# Antibody Fv variants against a bacterial YdhG-like domain-containing protein

The target is a bacterial YdhG-like domain-containing protein: MATTDKATKEQQAVVDKIDSMPEPYRSIGRRLHEAILSAGPKLKPRLWYGMPGYATGRSTPVIVFFRLDDELMTFGLTEKAQVQRDPAATDALLPCAWYLNEFDEATAVRVGEIVRSAFGE

Starting Fv (numbered sequentially along each chain, with H: marking heavy, L: light and no prefix the target): VH: QVQLVQSGAEVKKPGSSVKVSCKASGYTFTSADIEWVRQAPGQGLEWMGIILVESGDTDYNQRFKGRVTITADESTSTAYMELSSLRSEDTAVYYCARLDFSETYVADLWGQGTLVTVSS VL: DIVMTQTPLSLSVTPGQPASISCRSSQSDPLLQFLSTYHWYLQKPGQSPQLLIYEIYKRFSGVPDRFSGSGSGTDFTLKISRVEAEDVGVYYCMQRYLGSATFGQGTKLEIK

This is the structural model for those sequences.
């Protein structure tokens, strides 16, 4: 009972945080949330330093997060993510964060790819 | 009335431990995080660590890692900071502060402070 | 380690005159700067710290409009357009990276 109630509270806290955002970022945040959970259906949402965060369990490190800072929304990976190089890349860069101000179907597809890669899929 | 009320002043011997309490009232305890900051006499503010109250996750200033333990008890709406292996330089006022989720992630509410004096 | 450096460390101001306090973060990594927020606190004599300015320029509830904040990158400034007697105390800038907070050394403001 307590564990089920705790997980439900953590998920609701993330939803409430997203719902507190002004438009258009509330709509973008909802779509980010759904895209993240669609790509990693076992991920557990919780607030992580006041940000929507996603981990493989309630007690494991947050891997994926997003935040709104004024009018700049960021989707990002923590250092605990399994960040993989683009197979075509010839440089040493490892991508870990993206700015966005819109959310279309191409964005949803790429978010899904990033999330699956971050958890080693 | 939204407030953080800390336990009273303490006098400790070197090598002992101290546990300071921080009781929250007037808000939902799990809707915010709690951090601890200390201030030695005549000195500036030094961050010690934080507890994410809902999850129980903690993060500590590495200068204190190994000596500081921060906990929270949801049933009593109380956070605790325990500092072990006390030294004279641990003499300070210890503050708790609340980091609210609803608008910004800033320390907008502070306890009154707890003086811990470490002397032989 | 992040270091926040305040300038000046002490400031003596004639009432009604402006005051300016600068703060610089040692952290130049764009990702860490991006994930950081920057704030100003006042600790009046004998009191707990109180929030003045959050997220660089936003005044906290009840803070007079003579206080303003600005900055970008690693450089931040707190200005008081007209110093009043009640403004005495120690001003701290602070960088929050996720949960971690780093305070500047403090700037003591006194009235001449």
């Amino acid at each position: 009972m307590a564990t089920t109630d705790k997980a439900t509270k953590e998920q609701q806290a993330v939803v409430d945080k997203i719902d507190s955002m002004p438009e258009p970022y509330r709509s973008i945040g909802r779509r980010l949330h759904e895209a993240i959970l669609s790509a990693g259906p076992k991920l557990k949402p919780r607030l992580w330093y006041g940000m929507p965060g996603y981990a493989t369990g309630r007690s494991t490190p947050v891997i994926v997060f997003f935040r709104l800072d004024d009018e700049l929304m960021t989707f990002g990976l923590t250092e605990k993510a399994q960040v993989q190089r683009d197979p075509a890349a010839t440089d040493a860069l490892l991508p870990c964060a993206w700015y966005l101000n819109e959310f279309d179907e191409a964005t949803a597809v790429r978010v899904g790819e990033i999330v699956r890669s971050a958890f080693g899929e | 009335q939204v407030q953080l009320v800390q336990s009273g002043a303490e006098v400790k011997k070197p090598g002992s431990s101290v546990k300071v309490s921080c009781k929250a009232s007037g808000y939902t305890f799990t809707s915010a995080d709690i951090e601890w900051v200390r201030q030695a006499p005549g000195q500036g503010l030094e961050w010690m660590g934080i507890i994410l109250v809902e999850s129980g996750d903690t993060d500590y200033n590495q200068r204190f890692k190994g000596r500081v333990t921060i906990t929270a008890d949801e049933s009593t709406s109380t956070a605790y900071m325990e500092l072990s292996s006390l030294r004279s330089e641990d003499t300070a006022v210890y503050y708790c502060a609340r980091l609210d989720f609803s608008e910004t992630y800033v320390a907008d509410l502070w306890g009154q402070g707890t003086l811990v004096t470490v002397s032989s | 380690d992040i270091v926040m450096t305040q300038t000046p460390l002490s400031l003596s101001v004639t009432p009604g005159q402006p005051a300016s306090i600068s703060c610089r973060s040692s952290q130049s990594d764009p990702l860490l700067q991006f994930l950081s927020t920057y704030h100003w606190y006042l600790q009046k004599p004998g009191q707990s710290p109180q929030l003045l300015i959050y997220e660089i320029y936003k005044r906290f509830s009840g803070v007079p409009d003579r206080f303003s904040g600005s900055g970008s990158g690693t450089d931040f400034t707190l200005k008081i357009s007209r110093v009043e007697a009640e403004d005495v105390g120690v001003y701290y800038c602070m960088q929050r990276y996720l949960g971690s907070a780093t305070f500047g050394q403090g700037t003591k403001l006194e009235i001449k």

All structures and outcomes here are computed predictions, and none has been checked at the bench.

## Contacts around Leu47 to Gly50

Candidate 1 combines H:F101R and L:F34L. H:Phe101 rests against Leu47 and Gly50 and hydrogen-bonds through its backbone to Lys17, while L:Phe34 lies on Thr74 and Tyr99. It seems that this pair, placed in the starting Fv, is unfavorable to predicted binding, so the start remains the parent, the best design so far. No reliable pose emerges. Lost aromatic packing may contribute, but neither mutation can be singled out.

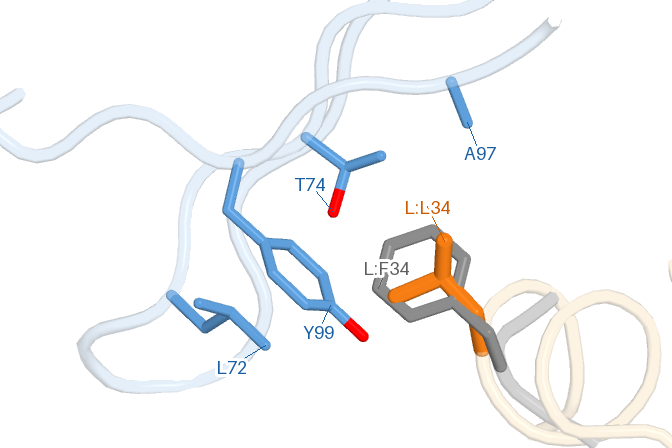
L:F34L near target Thr74, Ala97 and Tyr99, with the old side chain gray, the new one orange and target residues blue. The close-ups each come from a single predicted structure, whose polar contacts are dashed; some don't hold up in repeat predictions, and the text doesn't count them.

Candidate 2 carries H:Y105G, L:Y57N and L:L98R. In the parent, H:Tyr105 covers Tyr49 and Gly50, L:Tyr57 hydrogen-bonds to Asp70, and L:Leu98 sits against Trp48 and Tyr49. The model suggests that these mutations leave affinity far lower than before. It cannot place the Fv with confidence, plausibly because Tyr49 loses a neighboring ring and has a charge brought up beside it.

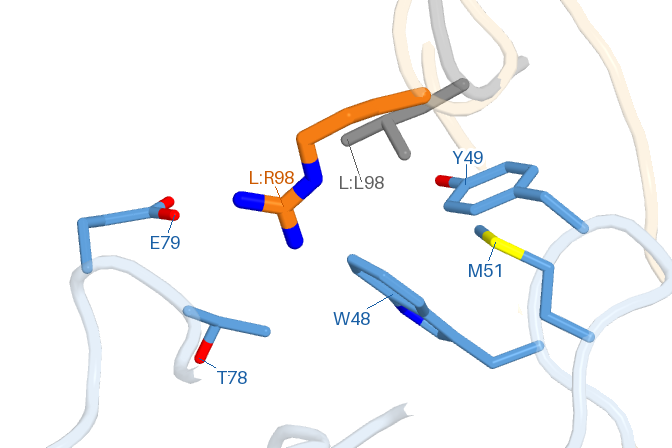
L:L98R, laid onto the parent's pose, beside target Trp48, Tyr49 and Met51.

Candidate 3 makes H:L52W and H:E54K in CDR-H2. H:Leu52 touches Tyr49, and H:Glu54 holds Lys6 by a salt bridge and a backbone hydrogen bond while lying against the like-charged Glu10. The variant gives a large predicted affinity loss. There is no dependable pose to inspect, and either the bulk of tryptophan or the charge reversal could be responsible.

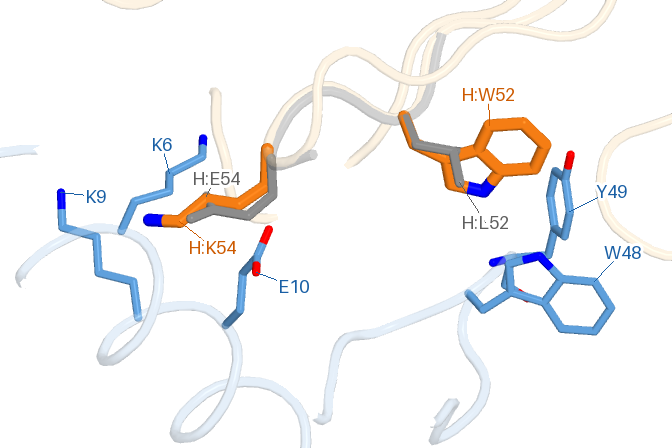
H:E54K and H:L52W, superimposed on the parent's pose, with target Lys6, Glu10, Trp48 and Tyr49.

Candidate 4 pairs H:D57E with H:F101Q. H:Asp57 forms a salt bridge with Arg46, and H:Phe101 lies over Leu47 and Gly50. The predicted effect on binding, judged against the parent, is an improvement, and this candidate becomes the parent. H:Glu57 keeps the bridge. H:Gln101 retains the Leu47 and Lys17 contacts and adds hydrogen bonds to the backbone of Leu47, Tyr49 and Gly50. Elsewhere, the H:Glu103 backbone bonds to Lys17, and framework H:Glu74 loses its bridge to Lys9. An amide probably suits this stretch of accessible backbone, although the two mutations are not tested apart.

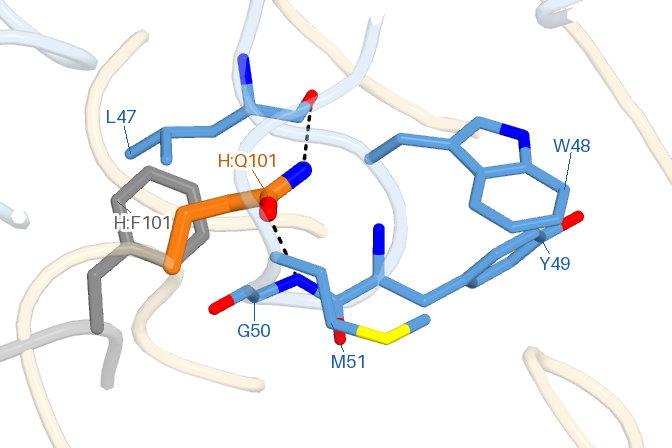
H:F101Q beside the target segment from Leu47 to Met51.

Candidate 5 introduces H:Q101I, L:F34W and L:K58M. H:Gln101 bonds to the target backbone, and L:Lys58 pairs with Asp70. In this parent, L:Phe34 lies on Thr74 and Ala97, with its backbone bonded to Arg67. The bottom line is poorer predicted binding. Isoleucine touches Leu47 and Gly50 but cannot make the amide's hydrogen bonds, and tryptophan only grazes Arg67 and Tyr99. Methionine finds no lasting partner, and L:Tyr57 also lets go of Asp70. The cost may be spread over all these sites.

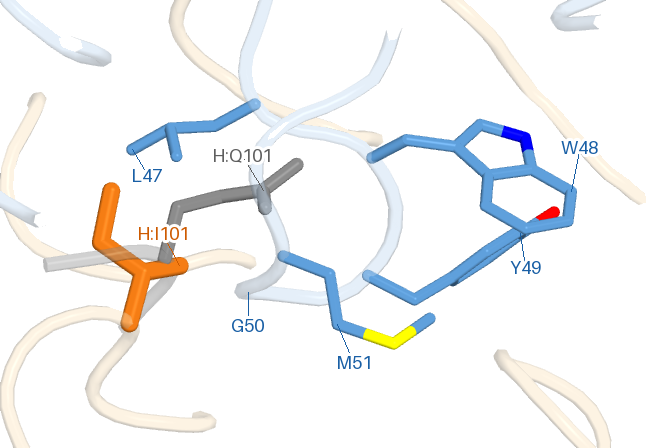
H:Q101I with target Leu47, Tyr49 and Gly50.

Candidate 6 has only L:L98D, replacing the CDR-L3 leucine that leans on Trp48 and Tyr49. It seems that this mutation, placed in the parent, is highly unfavorable to modelled binding. No trustworthy pose results. Aspartate offers little nonpolar surface and is costly to strip of water, which likely makes it a poor neighbor for these rings.

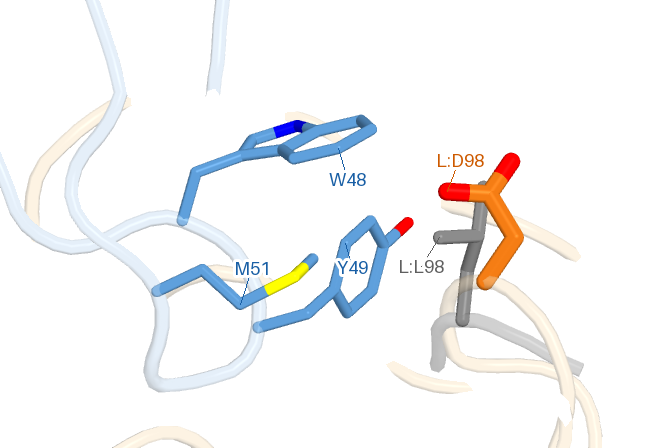
L:L98D next to target Trp48, Tyr49 and Met51.

Candidate 7 alters CDR-H3 with H:Q101E, H:E103N and H:Y105N. H:Gln101 bonds to the backbone around Tyr49, H:Glu103 reaches Lys17 through its own backbone, and H:Tyr105 covers Tyr49 and Gly50. The model suggests that the set leaves affinity much lower than before. The binding geometry is uncertain, but a charge facing backbone carbonyls and the loss of the tyrosine ring are both plausible causes.

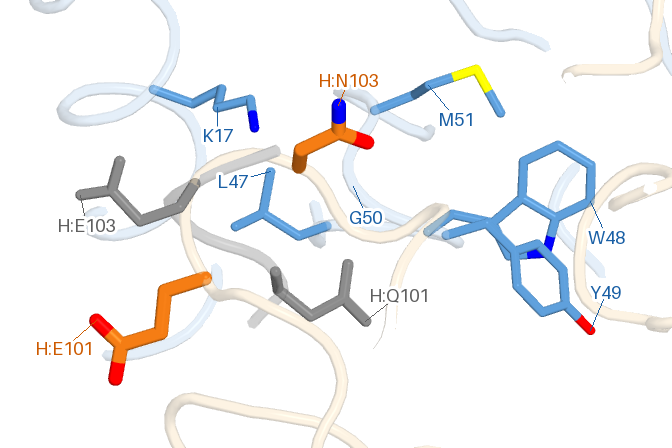
H:Q101E and H:E103N, laid onto the parent's pose, with target Lys17 and Leu47 to Met51.

Candidate 8 combines H:E57V with H:Q101E, replacing the partner of Arg46 and the amide that bonds to Leu47, Tyr49 and Gly50. The result is a steep loss of predicted affinity. Valine makes no stable contact. Glutamate still bonds to the backbone of Tyr49 and Gly50 but no longer to that of Leu47, perhaps because it lacks glutamine's hydrogen-bond donor. The missing salt bridge and a partly buried charge may both matter.

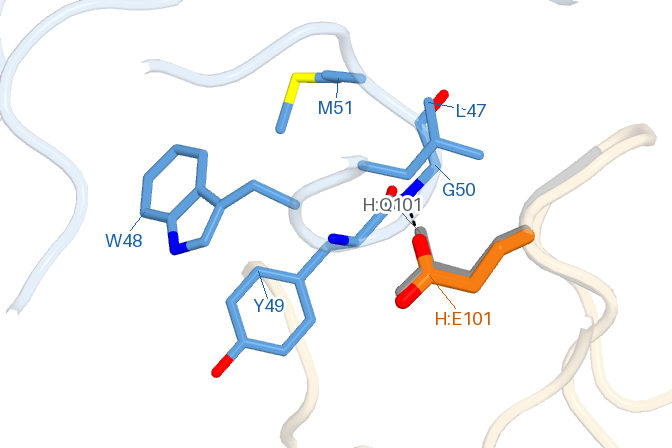
H:Q101E alongside target Leu47, Tyr49 and Gly50.

## The light chain near Arg67 and Asp70

Candidate 9 carries L:T37W, L:Y57R and L:G99M. L:Thr37 brushes Arg67, L:Tyr57 hydrogen-bonds to Asp70, and L:Gly99 just reaches Tyr49. The computed effect on binding, judged against the parent, is a reduction. Each new residue does find a partner: tryptophan bonds to the Tyr49 backbone and lies against Gly50, Met51 and Arg67, arginine bridges to Asp70, and methionine meets Tyr49. However, the Fv shifts. H:Leu52 leaves Tyr49, H:Glu54 leaves Glu10, and Lys17 gains a bridge to L:Glu55 while nearing the like-charged L:Lys58. The added bulk may win local contacts at the expense of overall fit.

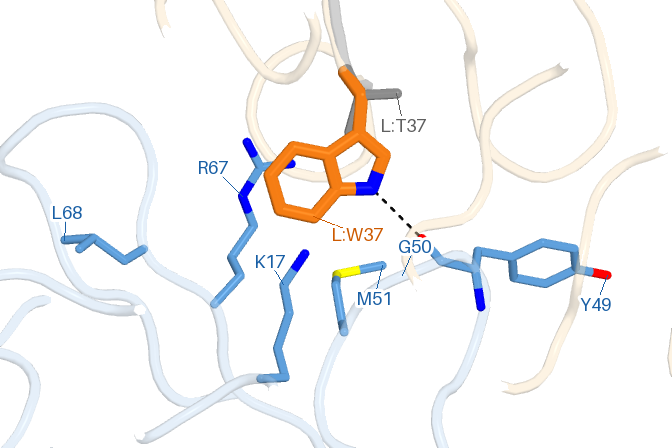
L:T37W with target Tyr49, Gly50, Met51 and Arg67, the parent laid onto the new pose.

## The heavy chain near Glu10, Lys17 and Arg58

Candidate 10 makes H:E54R. In the current parent, H:Glu54 lies against Glu10, forms a salt bridge with Arg58, and bonds through its backbone to Lys6 and Arg58. On balance, predicted binding is poorer. The arginine only skims Glu10 and Arg58, and H:Gln101 loses its bond to Leu47. A positive charge might seem to suit Glu10, but the nearby Lys6 and Arg58 probably oppose it.

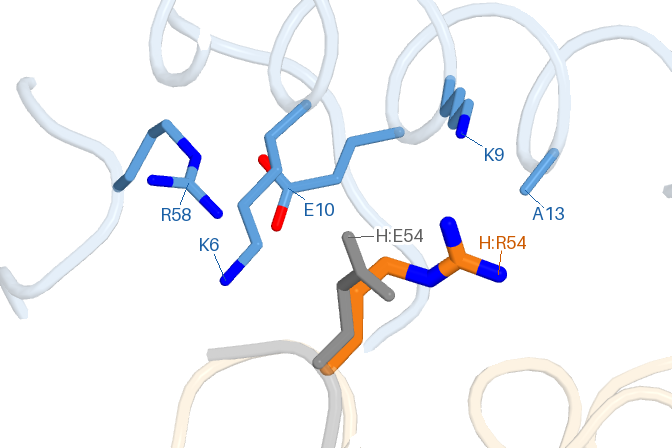
H:E54R among target Lys6, Glu10 and Arg58.

Candidate 11 brings together H:E54S, H:Q101Y and L:S100G. H:Glu54 sits among Lys6, Glu10 and Arg58, H:Gln101 bonds to the target backbone, and L:Ser100 has no consistent partner. It seems that the combination is roughly inconsequential for predicted binding, and the parent is kept. H:Ser54 preserves the backbone bonds and hydrogen-bonds to Glu10, H:Tyr101 keeps only the packing against Leu47, and L:Gly100 stays free. H:Asp59 gains a bond to Tyr49, and the backbone bond to Arg67 passes from L:Phe34 to L:Leu35. A gain from the serine may offset a loss from the tyrosine.

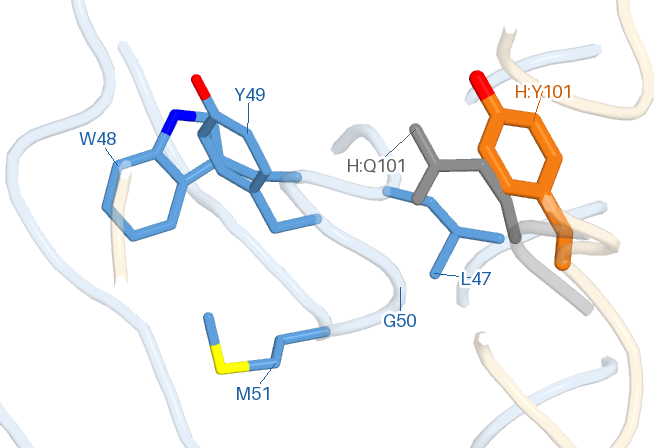
H:Q101Y by the target stretch from Leu47 to Met51.

Candidate 12 has H:E54K alone, again replacing the glutamate that bridges to Arg58 beside Glu10. The model suggests that it leaves affinity lower than before. Lysine does form a salt bridge with Glu10, but it also presses against the like-charged Arg58. H:Glu57 picks up Pro61, while H:Gln101 loses its bonds to Lys17 and Leu47, and L:Tyr57 its bond to Asp70. In this patch of mixed charge, a reversal appears to trade one repulsion for another.

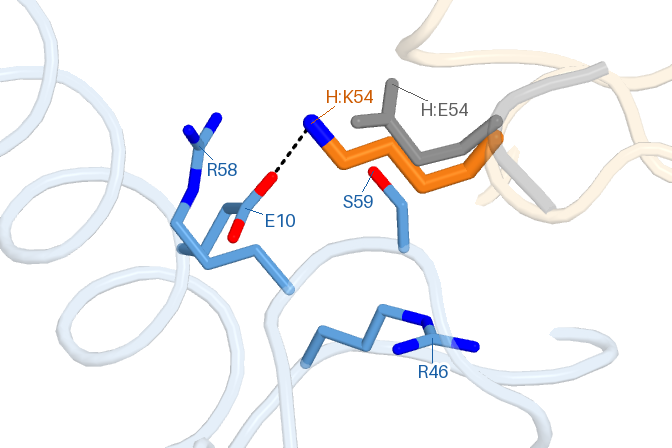
H:E54K with target Glu10 and Arg58, the parent superimposed on the new pose.

Candidate 13 makes H:S102M, at a CDR-H3 serine in faint contact with Lys17 and Leu47. The variant gives a predicted affinity gain and becomes the parent. Methionine settles against Asp16 and Lys17 on a target helix. Its long, flexible side chain probably covers the carbon portions of these residues, which serine is too short to do, and it adds no charge.

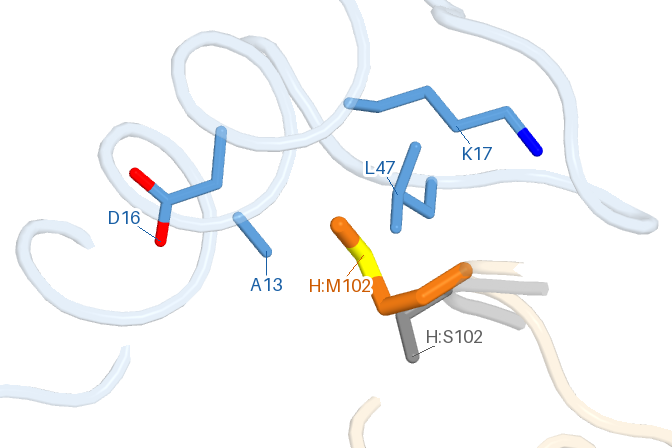
H:S102M near target Ala13, Asp16, Lys17 and Leu47.

## Tyr49 and the surrounding loops

Candidate 14 introduces L:G99L, where the glycine lies at the edge of contact with Tyr49. The expected effect on binding, judged against the parent, is a large reduction. The model finds no convincing pose. There may be too little room for a large side chain, or CDR-L3 may need a backbone shape that glycine adopts most easily.

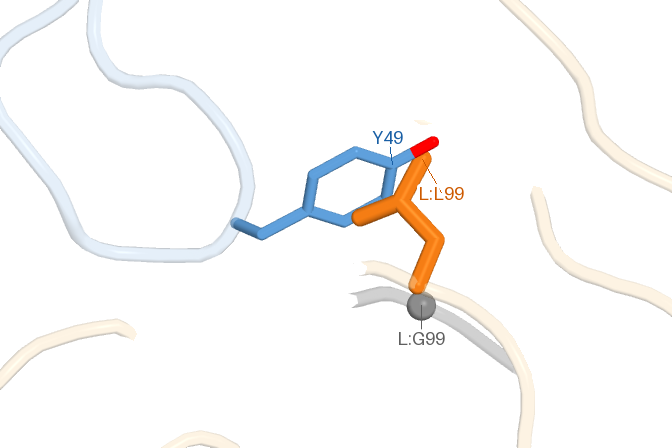
L:G99L, laid onto the parent's pose, beside target Tyr49.

Candidate 15 combines H:E54S, L:L31Y and L:L32I. In this parent, H:Glu54 bonds through its backbone to Lys6 and lies against Glu10, with no bridge to Arg58. L:Leu31 grazes Cys96, and L:Leu32 has no persistent contact. The bottom line is improved predicted binding, and all three mutations pass into the parent. H:Ser54 hydrogen-bonds to Glu10 and, by its backbone, to Arg58. L:Tyr31 bonds to the Leu77 backbone, while L:Ile32 remains unengaged. The H:Ser55 backbone also bonds to Ser59, and L:Phe34 now rests on Arg67. Relief of the repulsion with Glu10 and the tyrosine's longer reach may both help, but their shares are unknown.

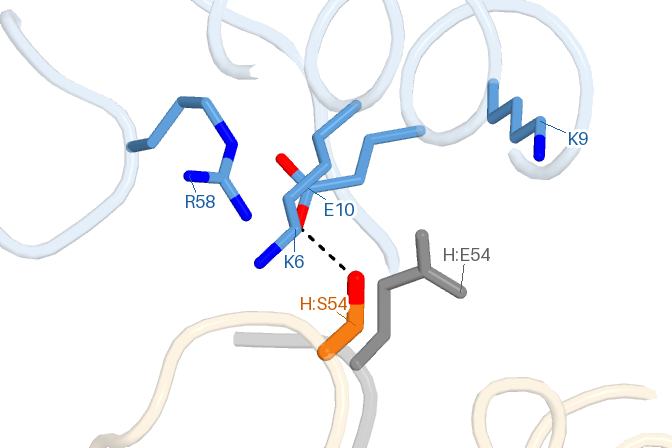
H:E54S amid target Lys6, Lys9, Glu10 and Arg58.

Candidate 16 makes H:Y105H, changing the ring that covers Tyr49 and Gly50. It seems that this mutation, placed in the parent, is unfavorable to predicted binding. Histidine touches the same residues, so the local contacts do not explain the result. Farther away, H:Ser55 loses its bond to Ser59 and L:Phe34 its packing against Arg67.

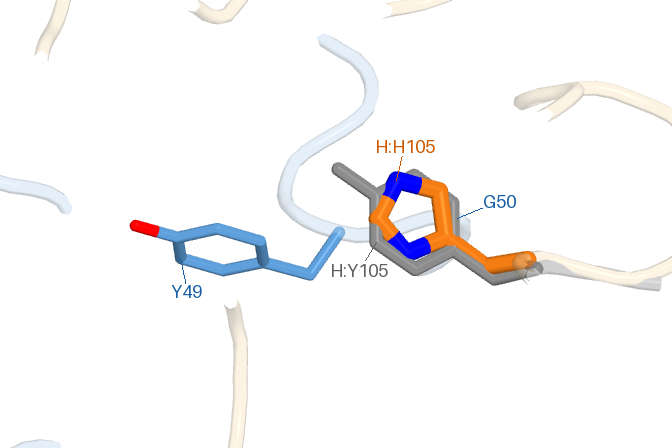
H:Y105H against target Tyr49 and Gly50.

Candidate 17 carries L:G99F, again at the glycine that just reaches Tyr49. The model suggests that it leaves affinity far lower than before. As with leucine, no well-defined pose appears. Together with the shifted pose of the candidate containing L:G99M, this points to a position with little tolerance for bulk.

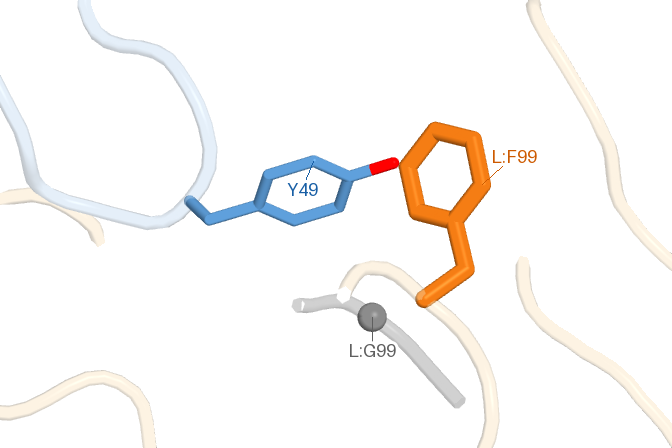
L:G99F, superimposed on the parent's pose, next to target Tyr49.

## The whole interface

The best design overall is candidate 15, which differs from the start by H:E54S, H:D57E, H:F101Q, H:S102M, L:L31Y and L:L32I. It is predicted to bind far better than the start, with moderate confidence in the modelled interface.

Its sequence: VH: QVQLVQSGAEVKKPGSSVKVSCKASGYTFTSADIEWVRQAPGQGLEWMGIILVSSGETDYNQRFKGRVTITADESTSTAYMELSSLRSEDTAVYYCARLDQMETYVADLWGQGTLVTVSS VL: DIVMTQTPLSLSVTPGQPASISCRSSQSDPYIQFLSTYHWYLQKPGQSPQLLIYEIYKRFSGVPDRFSGSGSGTDFTLKISRVEAEDVGVYYCMQRYLGSATFGQGTKLEIK

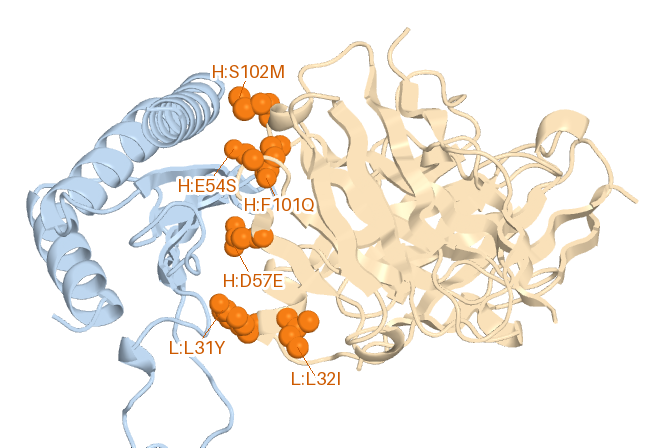
The final complex, with the target pale blue, the Fv pale orange and side chains that differ from the start as orange spheres.

The predictions favor a binder that surrounds Trp48, Tyr49 and Gly50 with nonpolar and aromatic side chains, here H:Leu52, H:Tyr105 and L:Leu98. Beside them, the neutral amide of H:Gln101 bonds to the target backbone, and the flexible H:Met102 covers Asp16 and Lys17. The methionine is the only retained mutation whose predicted benefit is shown in isolation.

Around this center, the favored design keeps an acid, H:Glu57, opposite Arg46, and offers Asp70 a hydrogen-bond donor and a positive charge in L:Tyr57 and L:Lys58. Hydrophobic L:Phe34 and L:Leu35 lie on the strands around Phe65, and L:Tyr31 reaches the Leu77 backbone. Between Glu10 and Arg58, a small, neutral, polar residue such as H:Ser54 appears to fit best among those tried.

Single mutations indicate that predicted binding suffers from aspartate at L:98, bulk at L:99, a positive charge at H:54 and histidine at H:105. Charged residues at H:101 also fare poorly each time, though always in company with other mutations. New contacts are not enough on their own, as the predictions favor those that leave the packing around Tyr49 in place.